# Designing an antibody Fv against ketohydroxyglutarate aldolase

The target is ketohydroxyglutarate aldolase from Cyanophyceae.

Target sequence (residues named without a prefix): MAKVNLTVSVADSHLDRILDVAEGLRAAGLQVQQIMDAIGVIIGTCEAEQVGALSQVAGVAHIEKAQGFQLQPPDSPIQ

Starting binder (heavy chain H: and light chain L:, each numbered sequentially): VH: EVQLVESGGGLVQPGGSLRLSCAASEFTYGIYATSWVRQAPGKGLEWVSVIITEDRTRYADSVKGRFTISRDSSKNTLYLQMNSLRAEDTAVYYCARLDLLEGQEYWGQGTLVTVSS VL: DIQMTQPPSPLFASVGDRVTITCRASQSVSSEYAWYQQKPGKAPKLLIYKDGTLQSGVPSRFSGSGSETEFTLTISSLQPDDFATYYCQQLYRLPMTFGQGTKVEIK

Predicted structure:
Amino acid sequence: MAKVNLTVSVADSHLDRILDVAEGLRAAGLQVQQIMDAIGVIIGTCEAEQVGALSQVAGVAHIEKAQGFQLQPPDSPIQ
Amino acid sequence: EVQLVESGGGLVQPGGSLRLSCAASEFTYGIYATSWVRQAPGKGLEWVSVIITEDRTRYADSVKGRFTISRDSSKNTLYLQMNSLRAEDTAVYYCARLDLLEGQEYWGQGTLVTVSS
Amino acid sequence: DIQMTQPPSPLFASVGDRVTITCRASQSVSSEYAWYQQKPGKAPKLLIYKDGTLQSGVPSRFSGSGSETEFTLTISSLQPDDFATYYCQQLYRLPMTFGQGTKVEIK
């Protein structure tokens, strides 16, 4: 099973409800590691297959995967 | 080892502008909070600004509206645009990069900004 | 703003002493805190990050404990290299404020 580390940006409309967004992300499979309330970001891990479902959670604006020191070739799939 | 190097400090008159840069020696795996922290001569540390993504930036009230943090991810360089400078902005400005996944943090050596007539 | 209050400088100690520095937050910051060491002319160095997690390369004589409003940095046996100024910082709410610093000086 492959785990991925993610930064989830919380939509402006849901910044006041970031804890609700975090609970929705947990229900969709995110293991929440940090909630940075003041900046509107949630950091966590999930199985690689679950990333798509996370983007559907109410209040999610954007999801970025952590990337490693050695970058993928330019024609690598974009997630 | 990641090294951070600040530049762009100097002497400037009140009301003037400066742009600070902070260059990282390596592009390392992680999720980063990258910050400016300043220290007035003989004083303690003061948080100034943080960036995680281009649309997730935050500022101390004392600099809000005057300072802008940004990042050039292709060069792994952090910037602080400082406008409408005041005497109380005089400080050594440090950049700091915190790996939010592993908790490892790197600091530059600082660059001095002096705002004086 | 959340104020972080540390003991006033200087804190006098001798090599071999157990040194504790307690930082008090004006309101709960959960476990969202950090401790830094700074020597004259040098950048701060992170020692402890959240939950008392020790930074890589930091000697094990340093430890962090506490939560909510009180956090303690402990140096179990002070070494000559440990004479420095120590800052706490809360990471829970903006602005991410620092304590005023506590300078540990030789007795």

All structures and binding effects described here are predicted by computation, not measured in a laboratory.

Round 1. The binder's L:Leu94 rests against Ala38 in a target helix. Does mutating L:leucine 94 to valine disrupt association with the target? Prediction: No, association is strongly promoted, and this becomes the parent sequence. Valine keeps the Ala38 contact, while L:Met96 now meets Ile39 and H:Asp55 gains a hydrogen bond to Ser9. The shorter side chain may let the binder settle more closely around the helix.

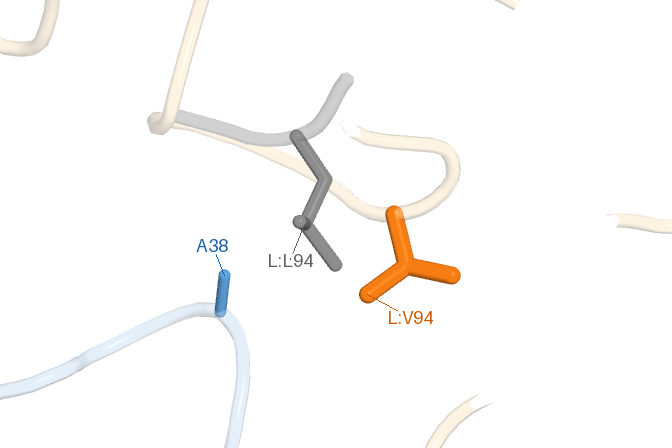
L:leucine 94 to valine beside target Ala38, with the old side chain in gray, the new one in orange and the target in blue. Dashes in these pictures mark polar contacts in a single prediction; a bond that most other predictions lack is treated as absent in the text.

Round 2. In CDR-H2, H:Arg56 lies against Ser9, Ile39 and Val41 and hydrogen-bonds to the backbone of Val10 and Gly40; L:Leu91 only grazes Ala38. Which way does affinity move with H:arginine 56 to isoleucine and L:leucine 91 to phenylalanine? Prediction: Sharply downward, so the parent sequence stays. L:Phe91 remains peripheral. H:Ile56 touches Ser9 and Val41, but its side chain cannot donate hydrogen bonds, the likelier source of trouble. The bonds from H:Asp55 to Ser9 and H:Arg58 to Ala38 also disappear.

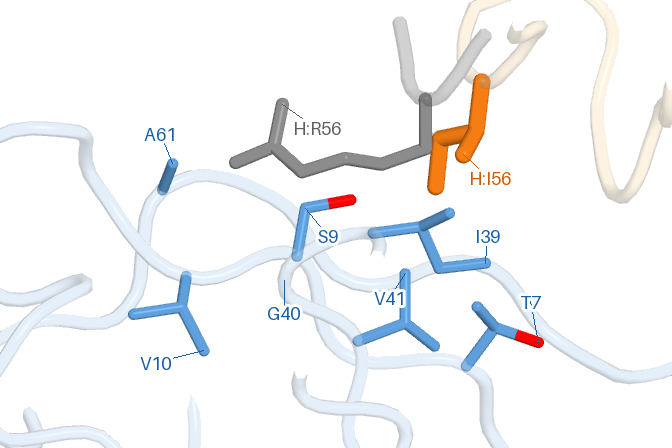
H:arginine 56 to isoleucine, with target Ser9, Val10, Ile39, Gly40 and Val41.

Round 3. H:Asp55, in the same heavy-chain loop, hydrogen-bonds to target Ser9. What is the binding consequence of H:aspartate 55 to arginine? Prediction: Reduced binding, and the mutation is dropped. Arginine leans on His62 instead, which in this setting apparently does not make up for the bond to the serine.

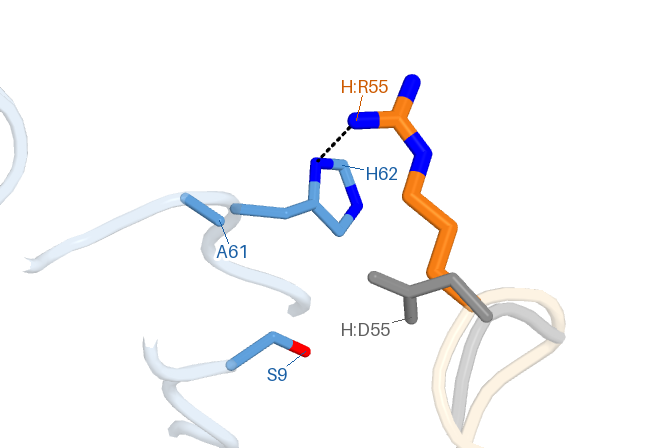
H:aspartate 55 to arginine, near target Ser9, Ala61 and His62.

Round 4. H:Arg56 holds the backbone of Val10 and Gly40, while H:Leu100 in CDR-H3 sits against Met36 and Ile43 and bonds to Gln34 through its own backbone. Say we introduce H:arginine 56 to proline and H:leucine 100 to tyrosine: gain, loss or no real change? Prediction: A large loss, and neither is kept. No reliable bound arrangement emerges, so there are no contacts to inspect. Proline cannot supply arginine's hydrogen bonds, and tyrosine may be too bulky for leucine's place.

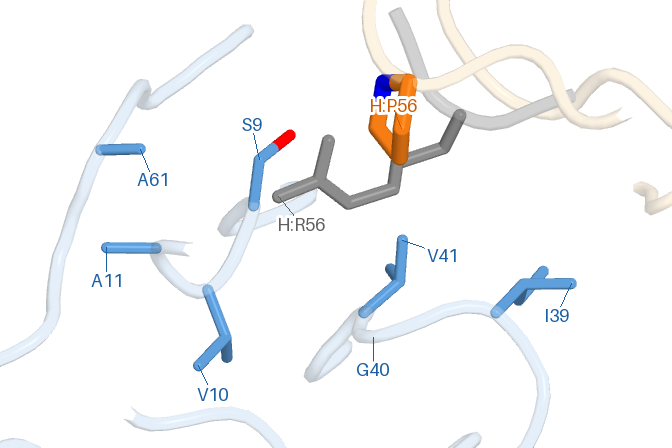
H:arginine 56 to proline, with target Ser9, Val10, Ile39, Gly40 and Val41.

Round 5. H:Asp55 bonds to Ser9, and L:Val94 contacts Ala38. Is H:aspartate 55 to asparagine with L:valine 94 to isoleucine affinity-enhancing, affinity-reducing or neutral? Prediction: Affinity-reducing, so the parent sequence stands. H:Asn55 merely brushes His62, and L:Ile94 hardly reaches Ala38. H:Arg58 loses its bond to the Ala38 backbone, although H:Arg56 gains one to that of Ile39. Even these conservative mutations seem to disturb the fit, and either could be responsible.

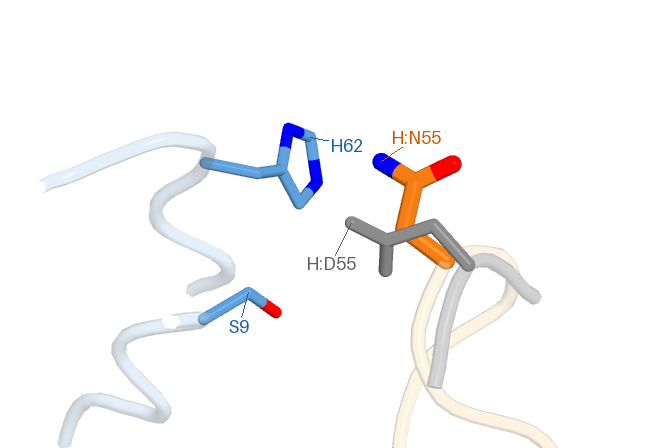
H:aspartate 55 to asparagine, near target Ser9 and His62.

Round 6. Again H:Asp55 starts out bonded to Ser9, and H:Leu100 engages Gln34, Met36 and Ile43. Does the binder bind better with H:aspartate 55 to serine and H:leucine 100 to tyrosine? Prediction: No, far worse, and the pair is discarded. The binder cannot be placed on the target with confidence. The tyrosine is shared with round 4, which casts suspicion on it without isolating its effect.

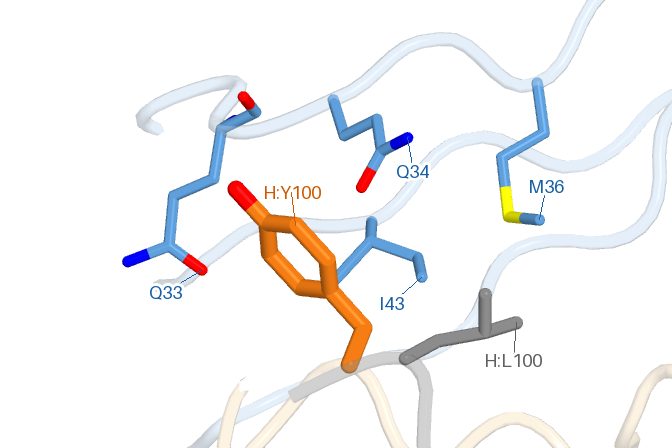
H:leucine 100 to tyrosine, with target Gln33, Gln34, Met36 and Ile43.

Round 7. H:Thr28 skims target residues Gln67 to Phe69, and H:Gly30 pairs backbone to backbone with Gln67. H:Arg58 bonds to the backbone of Ala38 and Ile39, and L:Arg93 grazes Ala38. Do H:threonine 28 to phenylalanine, H:glycine 30 to leucine, H:arginine 58 to tyrosine and L:arginine 93 to lysine disrupt association? Prediction: Yes, severely, and none is retained. With no dependable model of the complex, we can only guess that the arginine's bonds at H:58 or glycine's backbone freedom are missed.

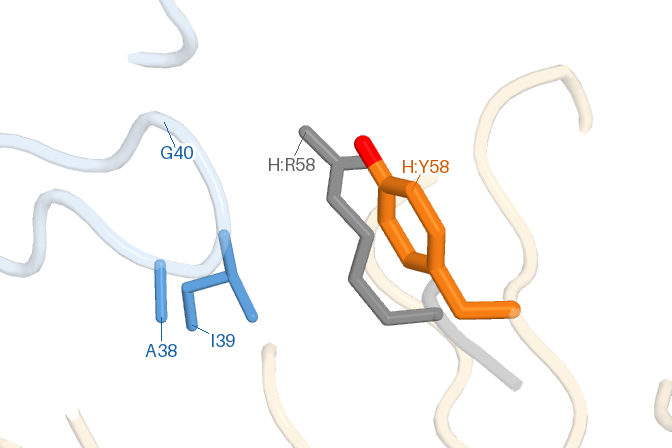
H:arginine 58 to tyrosine, beside target Ala38, Ile39 and Gly40.

Round 8. H:Thr28 lightly touches the loop around Gly68, H:Leu100 covers Met36 and Ile43, H:Leu101 meets Asn5, and L:Val94 meets Ala38. Where does affinity go with H:threonine 28 to aspartate, H:leucine 100 to phenylalanine, H:leucine 101 to isoleucine and L:valine 94 to threonine? Prediction: Steeply downward, leaving the parent sequence in place. The binding geometry is again uncertain. A ring at H:100 may fit poorly even without a hydroxyl, though the other mutations could contribute.

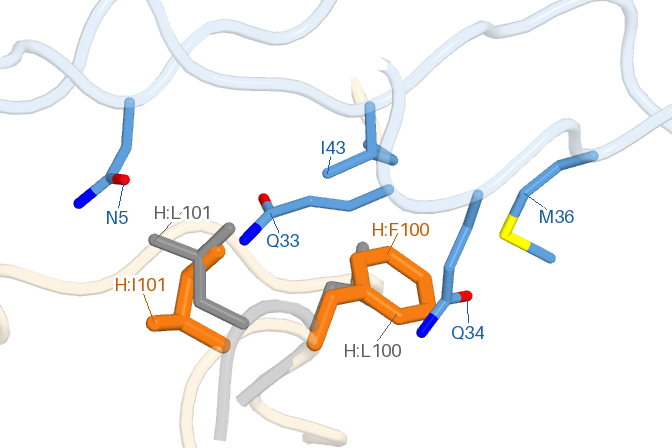
H:leucine 100 to phenylalanine and H:leucine 101 to isoleucine, with target Asn5, Gln34, Met36 and Ile43.

Round 9. H:Thr53 lies against Thr7 and Glu64 on the target's strands, and H:Leu101 against Asn5. What do H:threonine 53 to glutamine and H:leucine 101 to tyrosine mean for binding? Prediction: Reduced binding, so both are set aside. The new residues keep those partners, and glutamine adds a hydrogen bond to the Thr7 backbone. However, H:Phe27 leaves Gln67 and H:Tyr29 leaves Ala66, so the larger side chains may gain locally at the expense of CDR-H1.

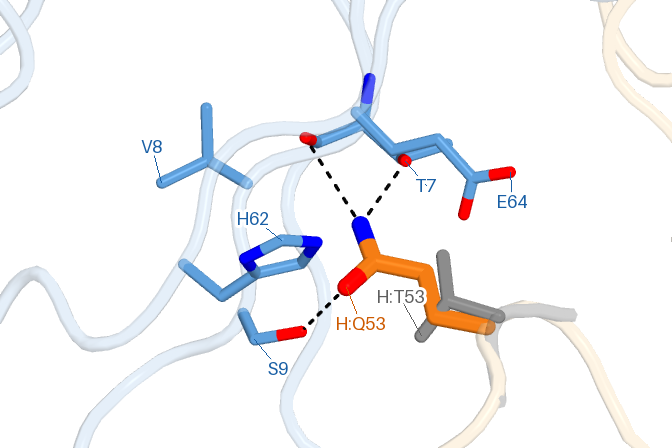
H:threonine 53 to glutamine, near target Thr7, Ser9 and Glu64.

Round 10. H:Val50 and H:Arg58 both press on Ile39, and the arginine bonds to the backbone of Ala38 and Ile39. Suppose we make H:valine 50 to leucine and H:arginine 58 to tryptophan: gain, loss or no real change? Prediction: Loss, and the parent sequence is unchanged. Tryptophan still covers Ile39 but lacks the bonds, leucine makes no lasting contact, and H:Arg56 lets go of Ile39 and Gly40. H:Glu54 gains a backbone bond to Glu64 but brings like charges together. A looser hold around Ile39 is a plausible cause.

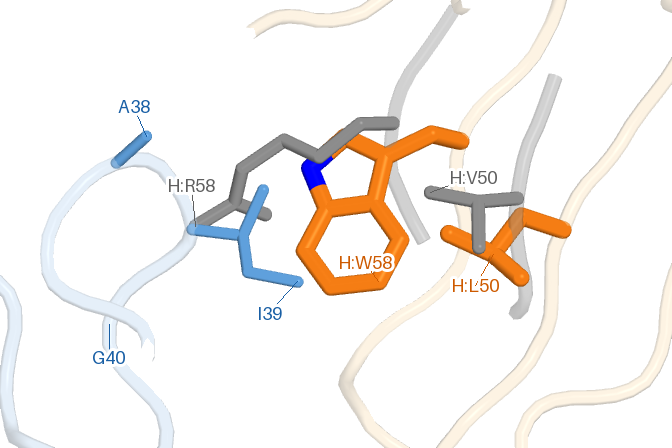
H:arginine 58 to tryptophan and H:valine 50 to leucine, with target Ala38, Ile39 and Gly40.

Round 11. H:Thr34 has no persistent contact with the target, and L:Tyr92 in CDR-L3 just brushes Ala38. How would you classify the effect on affinity of H:threonine 34 to asparagine with L:tyrosine 92 to lysine? Prediction: Affinity-enhancing, and both enter the parent sequence. L:Lys92 forms a salt bridge with Asp37 on the target helix, while H:Asn34 stays out of contact. The new charge pair is the likelier explanation, although it is not tested alone.

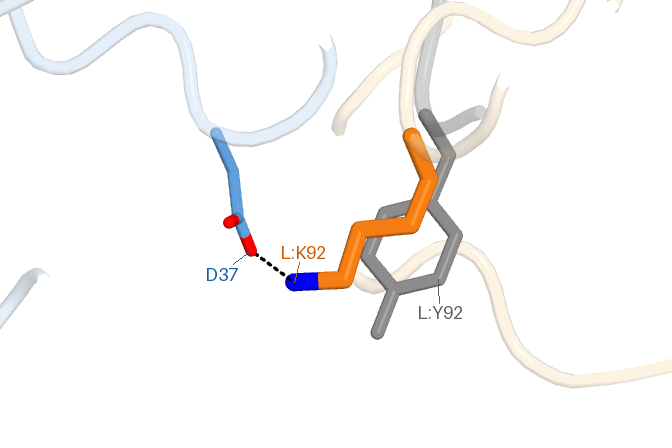
L:tyrosine 92 to lysine, beside target Asp37.

Round 12. H:Asp55 now touches His62 as well as bonding to Ser9, while H:Gly103 in CDR-H3 has no stable target partner. Is binding better with H:aspartate 55 to arginine and H:glycine 103 to leucine? Prediction: Yes, better, and both are carried forward. H:Arg55 makes no lasting contact, and H:Leu103 only grazes Gln34. Elsewhere, L:Lys50 bonds to the Ile35 backbone and H:Phe27 reaches Gln70, while Gln34 loses its bonds to H:Leu100 and L:Tyr49. Since the arginine alone is unfavorable in round 3, the leucine or the changed background may account for the gain; the contacts do not settle it.

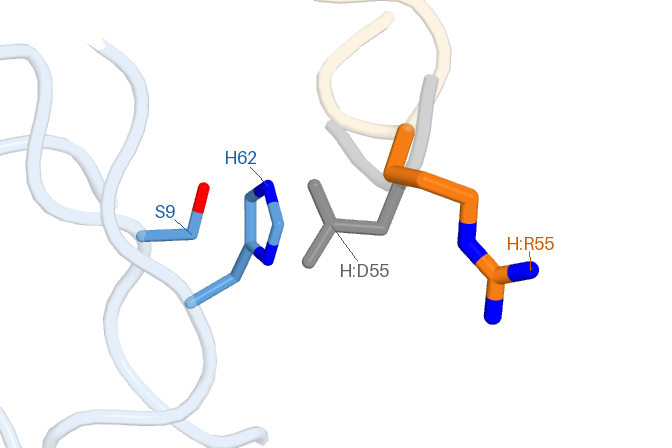
H:aspartate 55 to arginine, near target Ser9 and His62.

Round 13. H:Tyr29 lies along Ala66, Gln67 and Gly68, and H:Leu101 touches Asn5. Do H:tyrosine 29 to serine and H:leucine 101 to tyrosine disrupt association? Prediction: Yes, association is weakened, and neither is adopted. H:Tyr101 adds contacts with Gln33 and Ile43 and a bond to the Gly44 backbone. Yet H:Ser29 scarcely reaches the loop, H:Phe27 leaves Gly68, and H:Arg71 loses a salt bridge to Glu64. As in round 9, losses along the target loop may outweigh the additions.

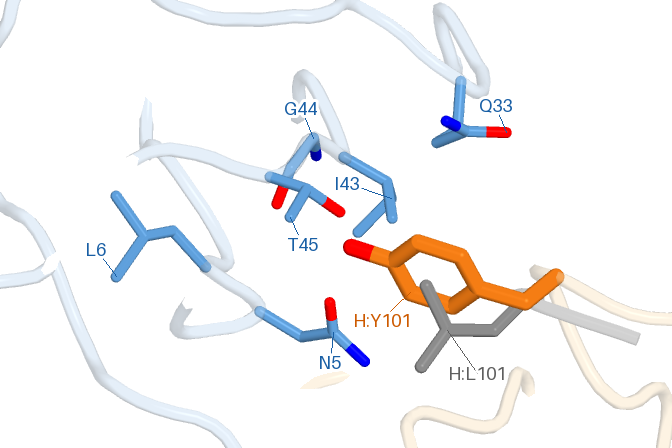
H:leucine 101 to tyrosine, with target Asn5, Gln33, Ile43 and Gly44.

Round 14. H:Leu100 rests on Met36 and Ile43, H:Leu103 skims Gln34, framework L:Tyr49 skims Gln34 and Met36, and H:Tyr32 has no regular contact. Which direction does affinity take with H:tyrosine 32 to arginine, H:leucine 100 to lysine, H:leucine 103 to tyrosine and L:tyrosine 49 to methionine? Prediction: Far downward, so the parent sequence remains. No trustworthy complex is obtained. Placing lysine's charge against a hydrophobic patch could be costly, but the mutations cannot be judged separately.

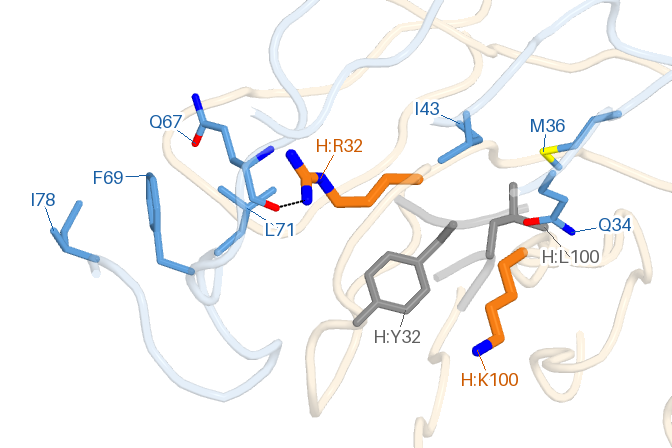
H:leucine 100 to lysine and H:tyrosine 32 to arginine, with target Met36, Ile43, Gln67 and Phe69.

Round 15. H:Tyr29 spans Ala66 to Gly68, and H:Ile52 contacts Met36, Ile39 and Val41; H:Asn34 and H:Thr57 have no consistent target partners. What happens to binding with H:tyrosine 29 to glutamate, H:asparagine 34 to leucine, H:isoleucine 52 to valine and H:threonine 57 to isoleucine? Prediction: Enhanced binding, giving a new parent sequence. H:Glu29 keeps only Gly68, H:Val52 keeps only Ile39, and H:Leu34 and H:Ile57 remain out of contact. Glu64 trades its salt bridge with H:Arg71 for a hydrogen bond with H:Thr53, and H:Leu103 settles onto Gln34. The loops may seat better overall, but no single mutation can be credited.

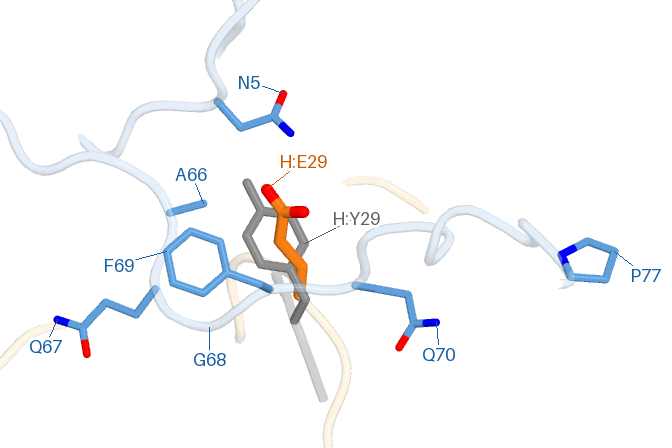
H:tyrosine 29 to glutamate, near target Ala66, Gln67, Gly68 and Phe69.

Round 16. H:Val52 sits against Ile39, and H:Leu103 against Gln34. Say we build in H:valine 52 to leucine and H:leucine 103 to phenylalanine: gain, loss or no real change? Prediction: Loss, and both are dropped. Each keeps its partner, H:Leu52 also reaches Thr7, and Gln34 regains hydrogen bonds to H:Leu100 and L:Tyr49. These added contacts leave the decline unexplained.

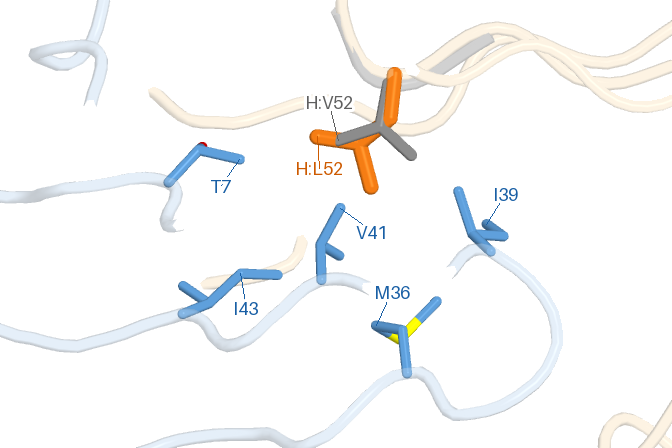
H:valine 52 to leucine, with target Thr7, Met36, Ile39 and Val41.

Round 17. H:Glu29 touches Gly68, while H:Arg56 lies across Ser9, Ile39 and Val41 and bonds to the backbone of Val10 and Gly40. Is H:glutamate 29 to valine with H:arginine 56 to tyrosine affinity-enhancing, affinity-reducing or neutral? Prediction: Strongly affinity-reducing, so the parent sequence holds. H:Val29 falls out of contact. H:Tyr56 meets Thr7, Ile39 and Val41 and bonds to Ser9, but the backbone bonds are gone. The binder shifts, and H:Ile31 leaves Leu6 and Ile43, suggesting that the arginine helps fix its orientation.

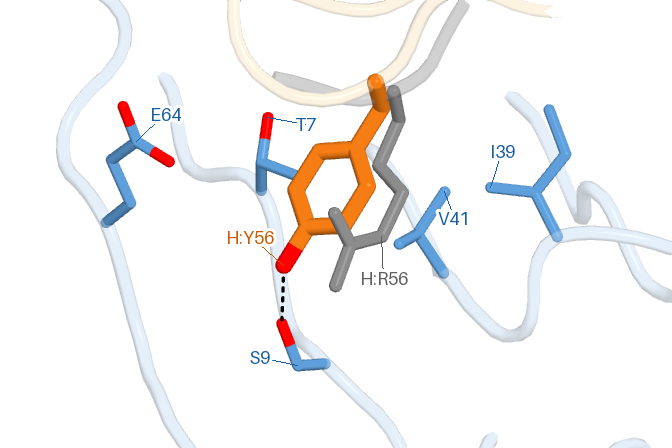
H:arginine 56 to tyrosine near target Thr7, Ser9, Ile39 and Val41, with the old binder overlaid on the new pose.

Round 18. H:Val50, H:Arg56 and H:Arg58 surround Ile39, with both arginines bonded to target backbone, and H:Leu103 rests on Gln34. Does the binder bind better with H:valine 50 to alanine, H:arginine 56 to glutamine, H:arginine 58 to tyrosine and H:leucine 103 to glutamate? Prediction: No, much worse, and none is kept. H:Ala50 loses Ile39, and H:Glu103 hardly meets Gln34. H:Gln56 bonds to Ser9 and H:Tyr58 to the Ile39 backbone, but the bonds to Val10, Ala38 and Gly40 vanish, and L:Val94 and L:Met96 leave Ala38. A weaker hold on the helix probably contributes.

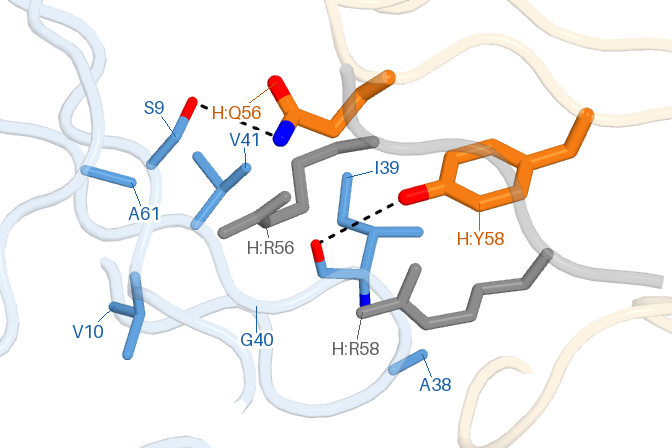
H:arginine 56 to glutamine and H:arginine 58 to tyrosine, with target Ser9, Val10, Ala38, Ile39 and Gly40.

The best design is the parent sequence from round 15, which has a confidently modelled interface and is predicted to bind far better than the start. Its new residues are H:Glu29, H:Leu34, H:Val52, H:Arg55, H:Ile57, H:Leu103, L:Lys92 and L:Val94.

Final sequence: VH: EVQLVESGGGLVQPGGSLRLSCAASEFTEGIYALSWVRQAPGKGLEWVSVIVTERRIRYADSVKGRFTISRDSSKNTLYLQMNSLRAEDTAVYYCARLDLLELQEYWGQGTLVTVSS VL: DIQMTQPPSPLFASVGDRVTITCRASQSVSSEYAWYQQKPGKAPKLLIYKDGTLQSGVPSRFSGSGSETEFTLTISSLQPDDFATYYCQQLKRVPMTFGQGTKVEIK

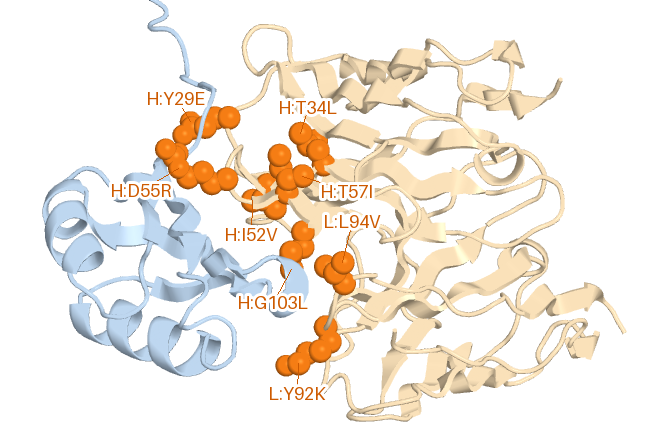
The whole final complex, with the target in pale blue, the binder in pale orange and the side chains that differ from the start as orange spheres.

What does this target want from a binder? The predictions favor a close hold on the helix from Asp37 to Ile39. That means a compact valine at L:94 against Ala38, the only gain traced to a single mutation, along with lysine at L:92 facing Asp37 and valines at H:50 and H:52 against Ile39. They also favor arginines at H:56 and H:58, which lie against Ile39 while donating hydrogen bonds to the target backbone.

On the neighboring strands, the favored design uses aliphatic side chains: H:Leu100 on Met36 and Ile43, H:Ile31 and H:Leu101 by Asn5, and H:Leu103 on Gln34. Polar H:Thr53 and H:Arg55 bond to Glu64 and His62, respectively, while H:Phe27 and H:Glu29 meet the loop at Gly68.

The predictions argue against replacing H:Arg56 or H:Arg58, placing a ring or a lysine at H:100, or putting tyrosine at H:101, although each of these is seen only alongside other mutations. They favor preserving the existing backbone bonds and snug hydrophobic fit over adding bulk to reach more of the target.